Client: What surface does this nanobody cover on its target, a VRR-NUC domain-containing protein from Burkholderiales?

Consultant: A largely hydrophobic patch built from a strand, the helices flanking it and nearby loops. Every structure and binding outcome here is computed rather than measured.

Client: The target sequence is: MRDVEHAMQAAFVRWTSVCRIPEIELSHAVPNGGQRSKATAGRLKAEGVKPGVPDWQWPVARGGYIGLAIEFKSPGEGPTKEQRDRINALQMAGWLAVLCWDWEAASRVVKGYAGMIKLEFS

The starting nanobody is: QVQLVESGGGLVQAGGSLRLSCAASGRTLNIGSIGWFRQAQGKEREFVATINRITGEIYYTNSVKGRFTISRDDATNTVYLQMNSLKPEDTAIYYCAAEPAYEMEVSTSEEDYDYWGQGTQVTVSS

Backbone model:
Amino acid sequence: MRDVEHAMQAAFVRWTSVCRIPEIELSHAVPNGGQRSKATAGRLKAEGVKPGVPDWQWPVARGGYIGLAIEFKSPGEGPTKEQRDRINALQMAGWLAVLCWDWEAASRVVKGYAGMIKLEFS
Amino acid sequence: QVQLVESGGGLVQAGGSLRLSCAASGRTLNIGSIGWFRQAQGKEREFVATINRITGEIYYTNSVKGRFTISRDDATNTVYLQMNSLKPEDTAIYYCAAEPAYEMEVSTSEEDYDYWGQGTQVTVSS
Repeated sequence: MRDVEHAMQAAFVRWTSVCRIPEIELSHAVPNGGQRSKATAGRLKAEGVKPGVPDWQWPVARGGYIGLAIEFKSPGEGPTKEQRDRINALQMAGWLAVLCWDWEAASRVVKGYAGMIKLEFS
Repeated sequence: QVQLVESGGGLVQAGGSLRLSCAASGRTLNIGSIGWFRQAQGKEREFVATINRITGEIYYTNSVKGRFTISRDDATNTVYLQMNSLKPEDTAIYYCAAEPAYEMEVSTSEEDYDYWGQGTQVTVSS
């Protein structure tokens, strides 16, 4: 359950370390899991941690988007309400925010996104 | 808000060719896949072909593989369906349809397509 999503995301992150796509090093994971005590949950909320934030983000602009966000899901699972709400909000803000049920699908999204026209500044 | 406009339908003899176009406008960044469905008189609407705008993945229904080719022009937000070796069984209203971007799994089910064009008639005579 959580082990499946962890393995999936870990495999994807290993792929990003060897895929040789320009600027991929600017991507990052968002740690969303782990056990929570009331005290720990309260401290994290006070520090601005929010539910439903996608697991992985690549804040580089391509093809009219300002960034790429990927949420990993175990096969047969859909997004939580918090995840749906966050994904919709990110898309309204100009992100490509998507769900992936395996790491190979996520790699195809990254390749497609990376191939979009990069905005040139001069 | 996405608008889809089909063009290129018409009457053609069996064995002939026709090229359909689907121009997308509005919030086109919200589009994941754009594809084609068709509905023959007296039949349910069926999937024909689709292309994912992000990944470039293409799917065809079995009856059109090898005869139809879907392609895209990102600069004009236009998707094309090149239909070769047309048969009378291909006679139908062809609809352009688009799927939202947030699910990257390409669907062949019309229920997953939120945006639809008005349709263009293709008639293949024997």

Numbering runs sequentially along each chain, with no antibody scheme. The binder's N30, in CDR1, makes no steady contact. Is N30->R a gain or a loss for binding?

Consultant: A predicted gain, so it becomes the working design. R30 lies against target M92, probably thanks to its longer reach. The backbone of binder A101 gains a hydrogen bond to target Q91, while binder E105 leaves target W101.

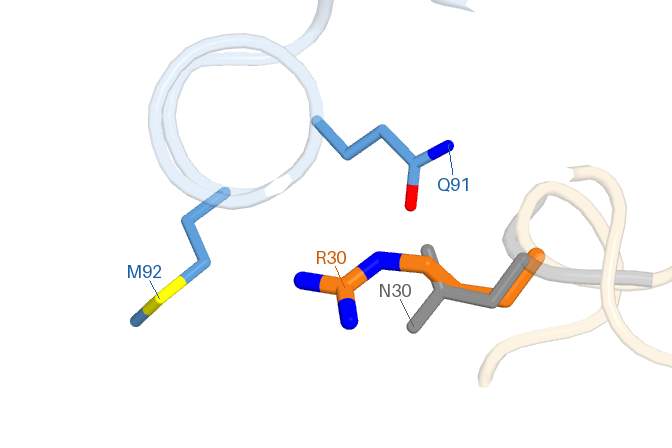
N30->R beside target Q91 and M92, with the old side chain gray, the new one orange and target residues blue. In every panel, a dashed line is a polar contact in that particular model; the description keeps to bonds found in a majority of the models.

Client: Binder I54 in CDR2 touches target L96 and M116. In CDR3, A101 bonds to target Q91, and Y102 contacts target P79, I87 and L99, pairing backbones with L99. Does I54->P/A101->Y/Y102->F weaken or strengthen binding?

Consultant: It weakens it greatly in the prediction, leaving no reliable binding pose. Proline may distort CDR2, but the mutations cannot be judged separately.

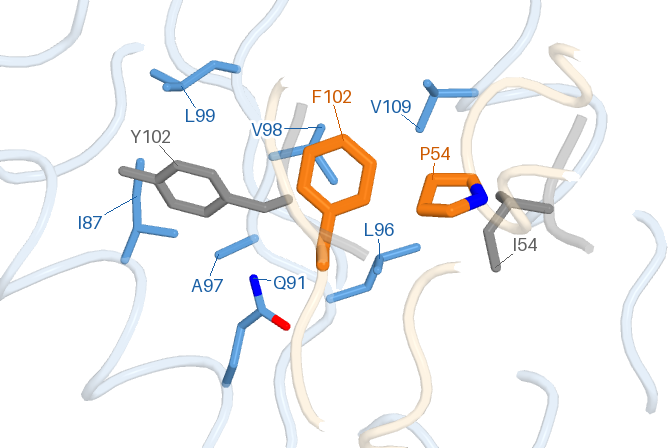
Y102->F and I54->P near target I87, L96 and L99.

Client: R53, in CDR2, hydrogen-bonds to target Y65. What happens to binding with R53->F?

Consultant: It likely goes down. F53 only grazes target M116, and binder Y102 loses its packing against target L99, though binder E105 regains target W101. The ring cannot replace arginine's hydrogen bond, a plausible cause.

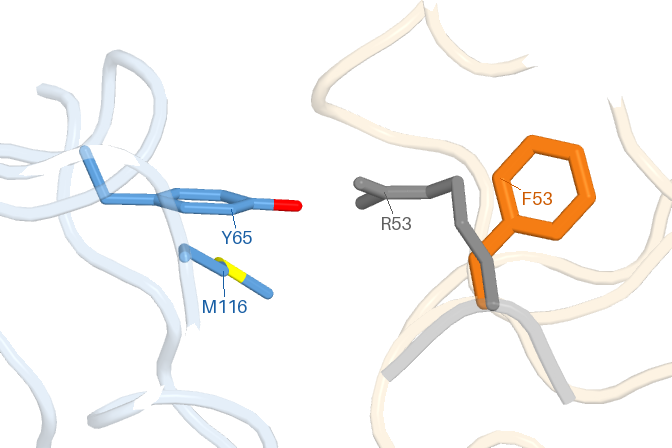
R53->F near target Y65 and M116.

Client: Does Y102->T, removing the ring that meets target P79, I87 and L99, retain less affinity?

Consultant: No, predicted affinity is about the same, and we keep tyrosine. T102 preserves the backbone bond to L99. It and binder R30 hydrogen-bond to target Q91, while binder A101 no longer does. The backbone pairing may matter more than the ring.

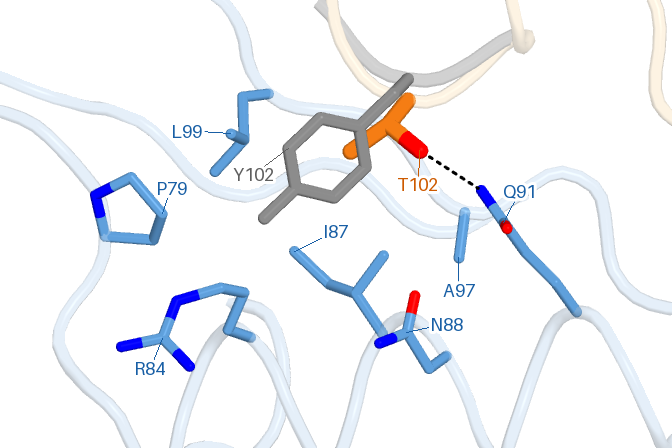
Y102->T near target I87, Q91 and L99.

Client: L29, in CDR1, rests against target G64 and Y65, with a backbone bond to Y65. Does L29->I/R53->K/Y102->W, which also alters the other Y65 bond and the ring beside L99, enhance binding?

Consultant: No, predicted binding falls sharply, with no credible pose. Each swap looks conservative, but together they may disturb contacts in all three loops.

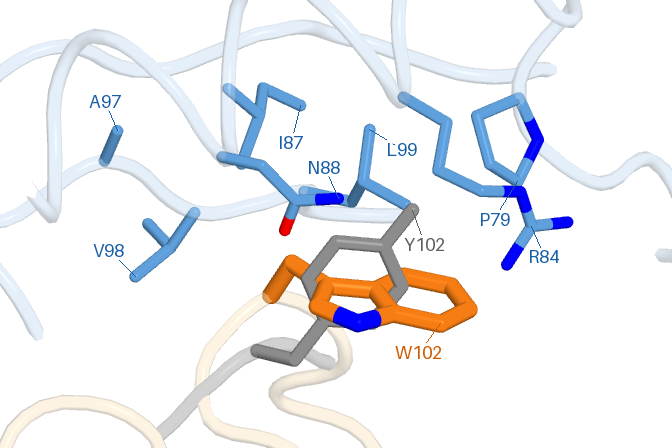
Y102->W near target P79, I87 and L99.

Client: Is L29->F alone, at that G64 and Y65 contact, an improvement?

Consultant: No, a predicted step backward. F29 keeps the backbone bond and touches target Y65 and Q91, but no longer G64. Binder A101 loses target Q91, and binder Y102 loses target I87, so the larger ring may nudge CDR3 aside.

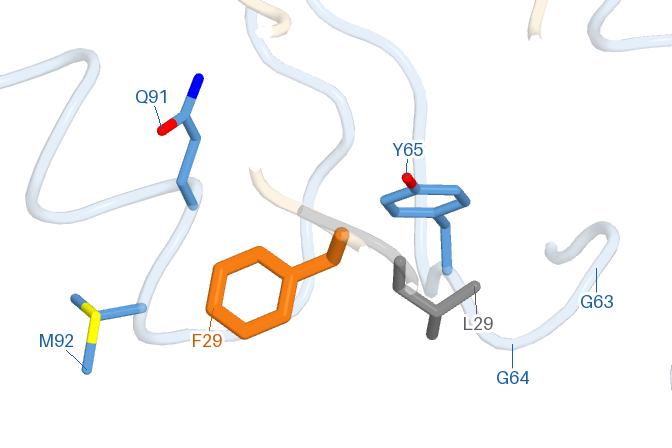
L29->F near target G64, Y65 and Q91.

Client: M104, in CDR3, sits against target V98 and V109. Is L29->I/I54->W/M104->D, also changing the contacts with Y65 and L96, a gain or a loss?

Consultant: Seemingly a heavy loss, as the model finds no convincing pose. Burying a charge against valines could be costly, as could tryptophan's bulk, but neither is isolated.

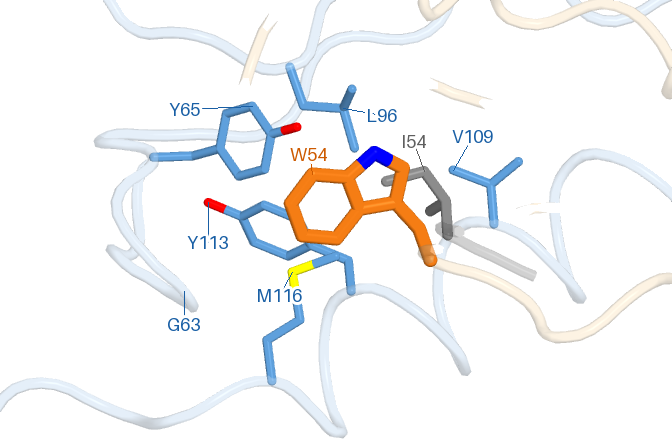
I54->W, laid onto the earlier design's pose, near target Y65, L96 and M116.

Client: Does L29->K/R30->K/I54->T, at the contacts with target Y65, M92 and L96, weaken or strengthen binding?

Consultant: It is predicted to weaken it severely, with no dependable pose. Two hydrophobic side chains turn charged or polar, which probably suits this surface poorly.

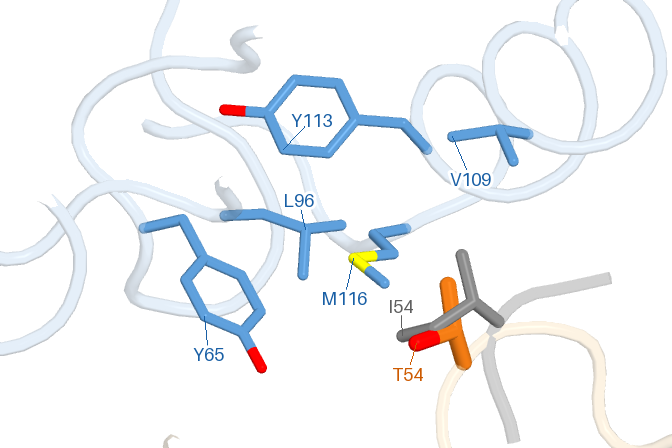
I54->T near target Y65, L96 and M116.

Client: E103, in CDR3, leans on target W101. What happens with E103->Q?

Consultant: Binding likely stays put, so glutamate remains. Q103 makes the same contact, suggesting that the charge matters little.

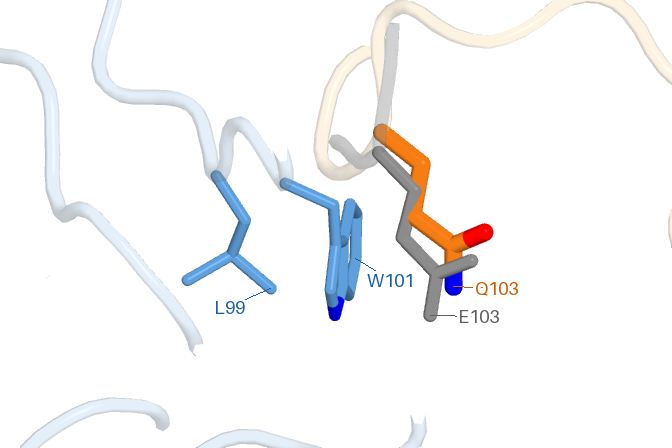
E103->Q near target L99 and W101.

Client: Does M104->F, replacing the methionine against target V98 and V109, retain less affinity?

Consultant: Yes, less is predicted. F104 reaches target L99, C100, W101, A105 and V109, but leaves V98, and binder A101 loses its bond to target Q91. Despite the wider contact, the ring may seat the loop less well.

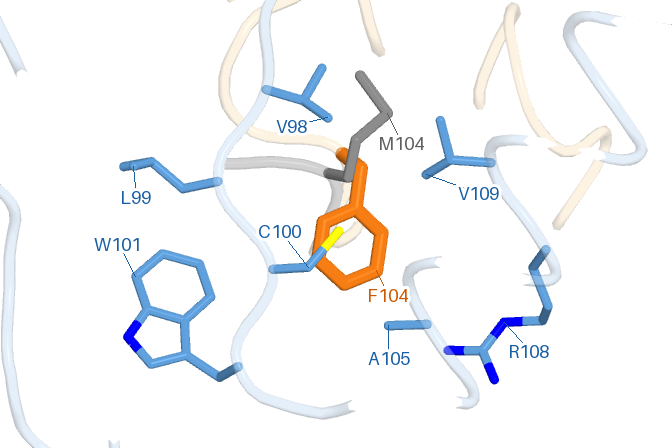
M104->F near target V98, W101 and V109.

Client: E57 in CDR2 only brushes target R108 in the working design, M104 meets target V98 and V109, and S107 in CDR3 has no steady contact. Does E57->D/M104->I/S107->A enhance binding?

Consultant: Yes, predicted binding rises greatly, and this becomes the working design. D57 forms a salt bridge with R108. I104 fits against V98, C100 and V109 and adds a backbone bond to target L99, perhaps because isoleucine favors an extended backbone. A107 still makes no steady contact. Both new interactions could help, but the credit cannot be divided.

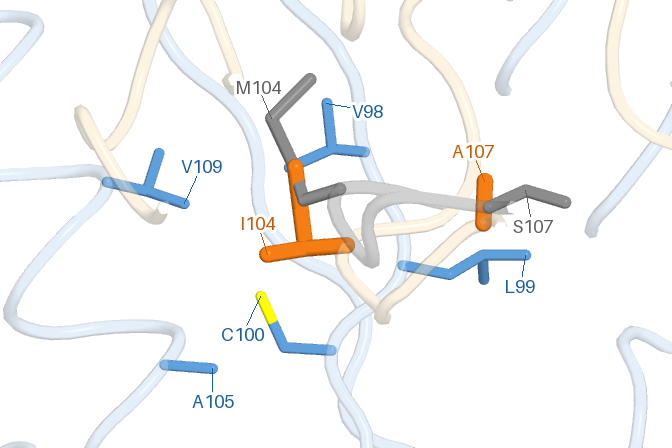
M104->I and S107->A, with target V98, L99, C100 and V109.

Client: L29 still sits against target G64 and Y65. Is L29->Y an improvement?

Consultant: No, a large predicted step backward. Y29 keeps the packing and backbone bond with Y65 but loses G64, as phenylalanine does. Aromatic rings seem to fit this corner badly, though the contacts hardly explain so steep a drop.

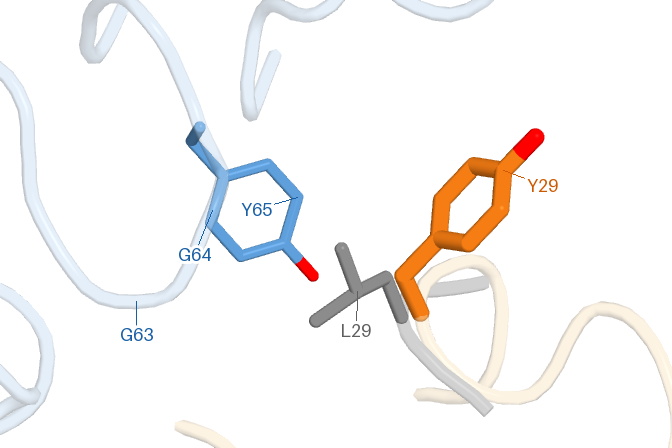
L29->Y near target G63, G64 and Y65.

Client: T55, in CDR2, touches target R108 and V109, while R53 and A101 bond to target Y65 and Q91. Is R53->Y/T55->L/A101->D a gain or a loss?

Consultant: Seemingly a major loss, without a trustworthy predicted pose. Removing R53 may contribute, given the phenylalanine result, but the other mutations could too.

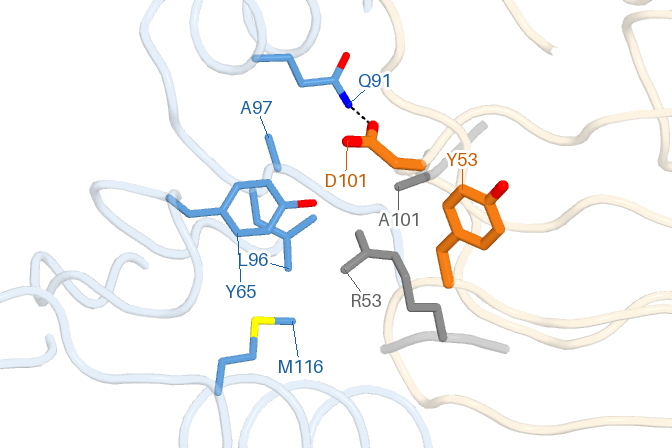
A101->D and R53->Y near target Y65, Q91 and L96.

Client: E105, in CDR3, lies against target W101 in the working design. Does E105->R weaken or strengthen binding?

Consultant: It strengthens predicted binding, and we carry it forward. R105 touches the same tryptophan, so the contacts alone don't explain the gain. A cation–π attraction to the ring is one possibility.

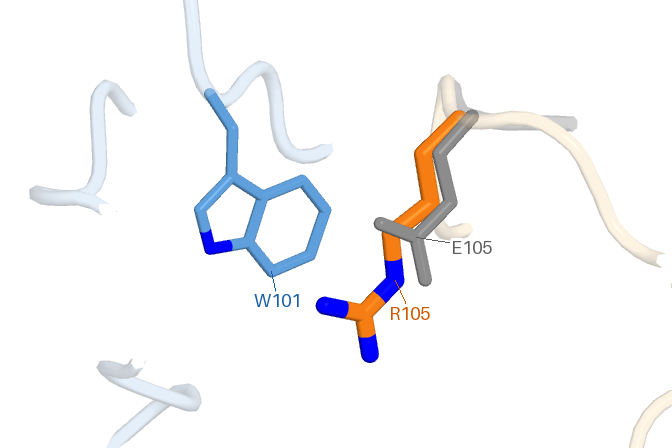
E105->R beside target W101.

Client: Y102 now contacts target I87 and L99. What happens with Y102->T in this background?

Consultant: Binding likely holds level, and tyrosine stays. T102 gives up the packing but keeps the backbone bond to L99, again suggesting that the ring is dispensable.

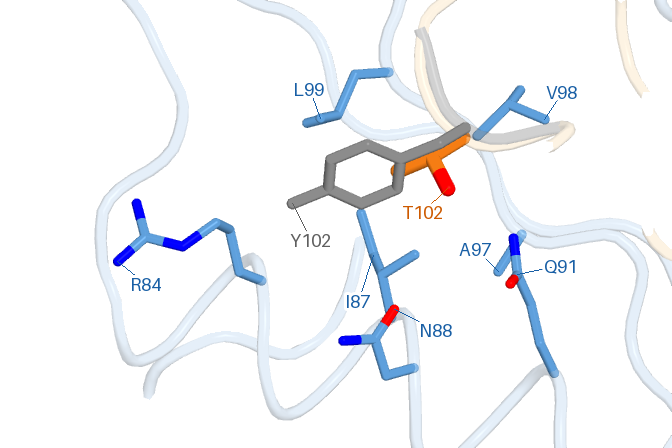
Y102->T near target I87, Q91 and L99.

Client: E111, in CDR3, has no steady target contact. Does E111->S retain less affinity?

Consultant: No, the model gives about the same, so it isn't adopted. Serine makes no steady contact either, presumably being too far away.

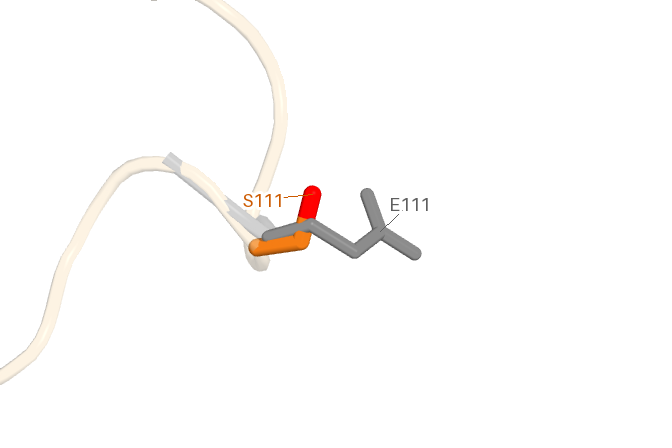
E111->S, with no target residue close enough to draw.

Client: R53 bonds to target Y65, I104 meets target V98, C100, V109 and the L99 backbone, and R105 touches target W101. Does R53->F/I104->V/R105->V enhance binding?

Consultant: No, predicted binding drops steeply and no clear pose emerges. This combines a mutation unfavorable on its own, R53->F, with the loss of the helpful R105. The effect of valine at 104 remains unknown.

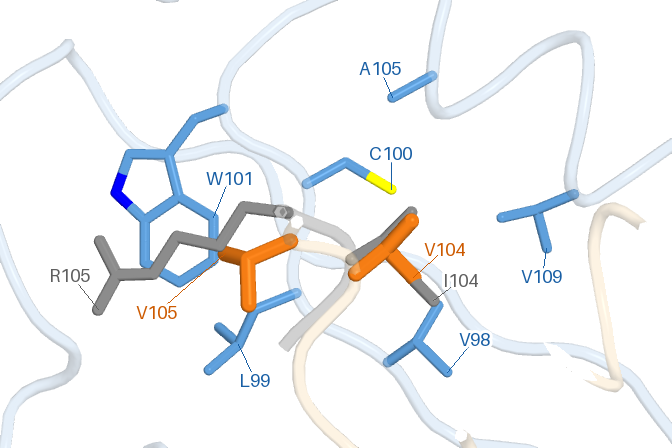
I104->V and R105->V near target V98, W101 and V109.

Client: Which design is best overall?

Consultant: N30->R/E57->D/M104->I/E105->R/S107->A, predicted to bind far better than the start, with a confidently modelled interface.

Its sequence is: QVQLVESGGGLVQAGGSLRLSCAASGRTLRIGSIGWFRQAQGKEREFVATINRITGDIYYTNSVKGRFTISRDDATNTVYLQMNSLKPEDTAIYYCAAEPAYEIRVATSEEDYDYWGQGTQVTVSS

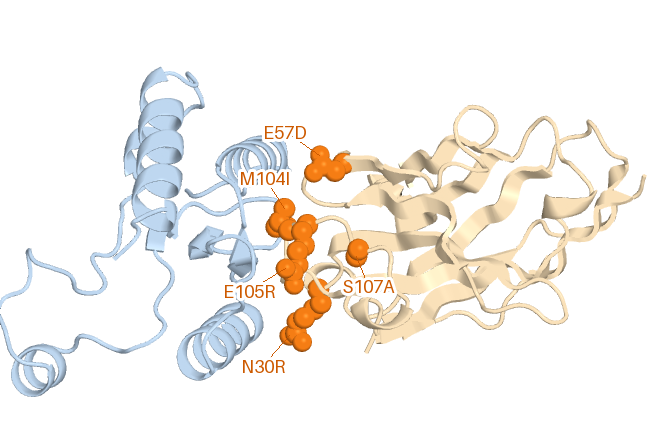
The whole final complex, target pale blue and binder pale orange, with side chains that differ from the start as orange spheres.

Client: What does this target want from a binder?

Consultant: The predictions favor CDR3 pairing its backbone with target L99 through positions 102 and 104. Tyrosine or threonine serves at 102. The best design has isoleucine at 104, against target V98, C100 and V109, and aspartate at 57, facing target R108, although those arrive together.

At target W101, arginine is favored at binder 105, while 103 accepts glutamate or glutamine. Target Y65 seems to want leucine at 29 and a hydrogen bond from R53. Arginine is also favored at 30, though its contact with target M92 does not persist in the final model. Binder I54 and T55 cover target L96, R108 and V109, and binder A101 bonds to target Q91, but none of those is varied alone.

The predictions argue against aromatic rings at 29, phenylalanine at 53 or 104, and combinations that alter 53 or 54 along with other contact positions.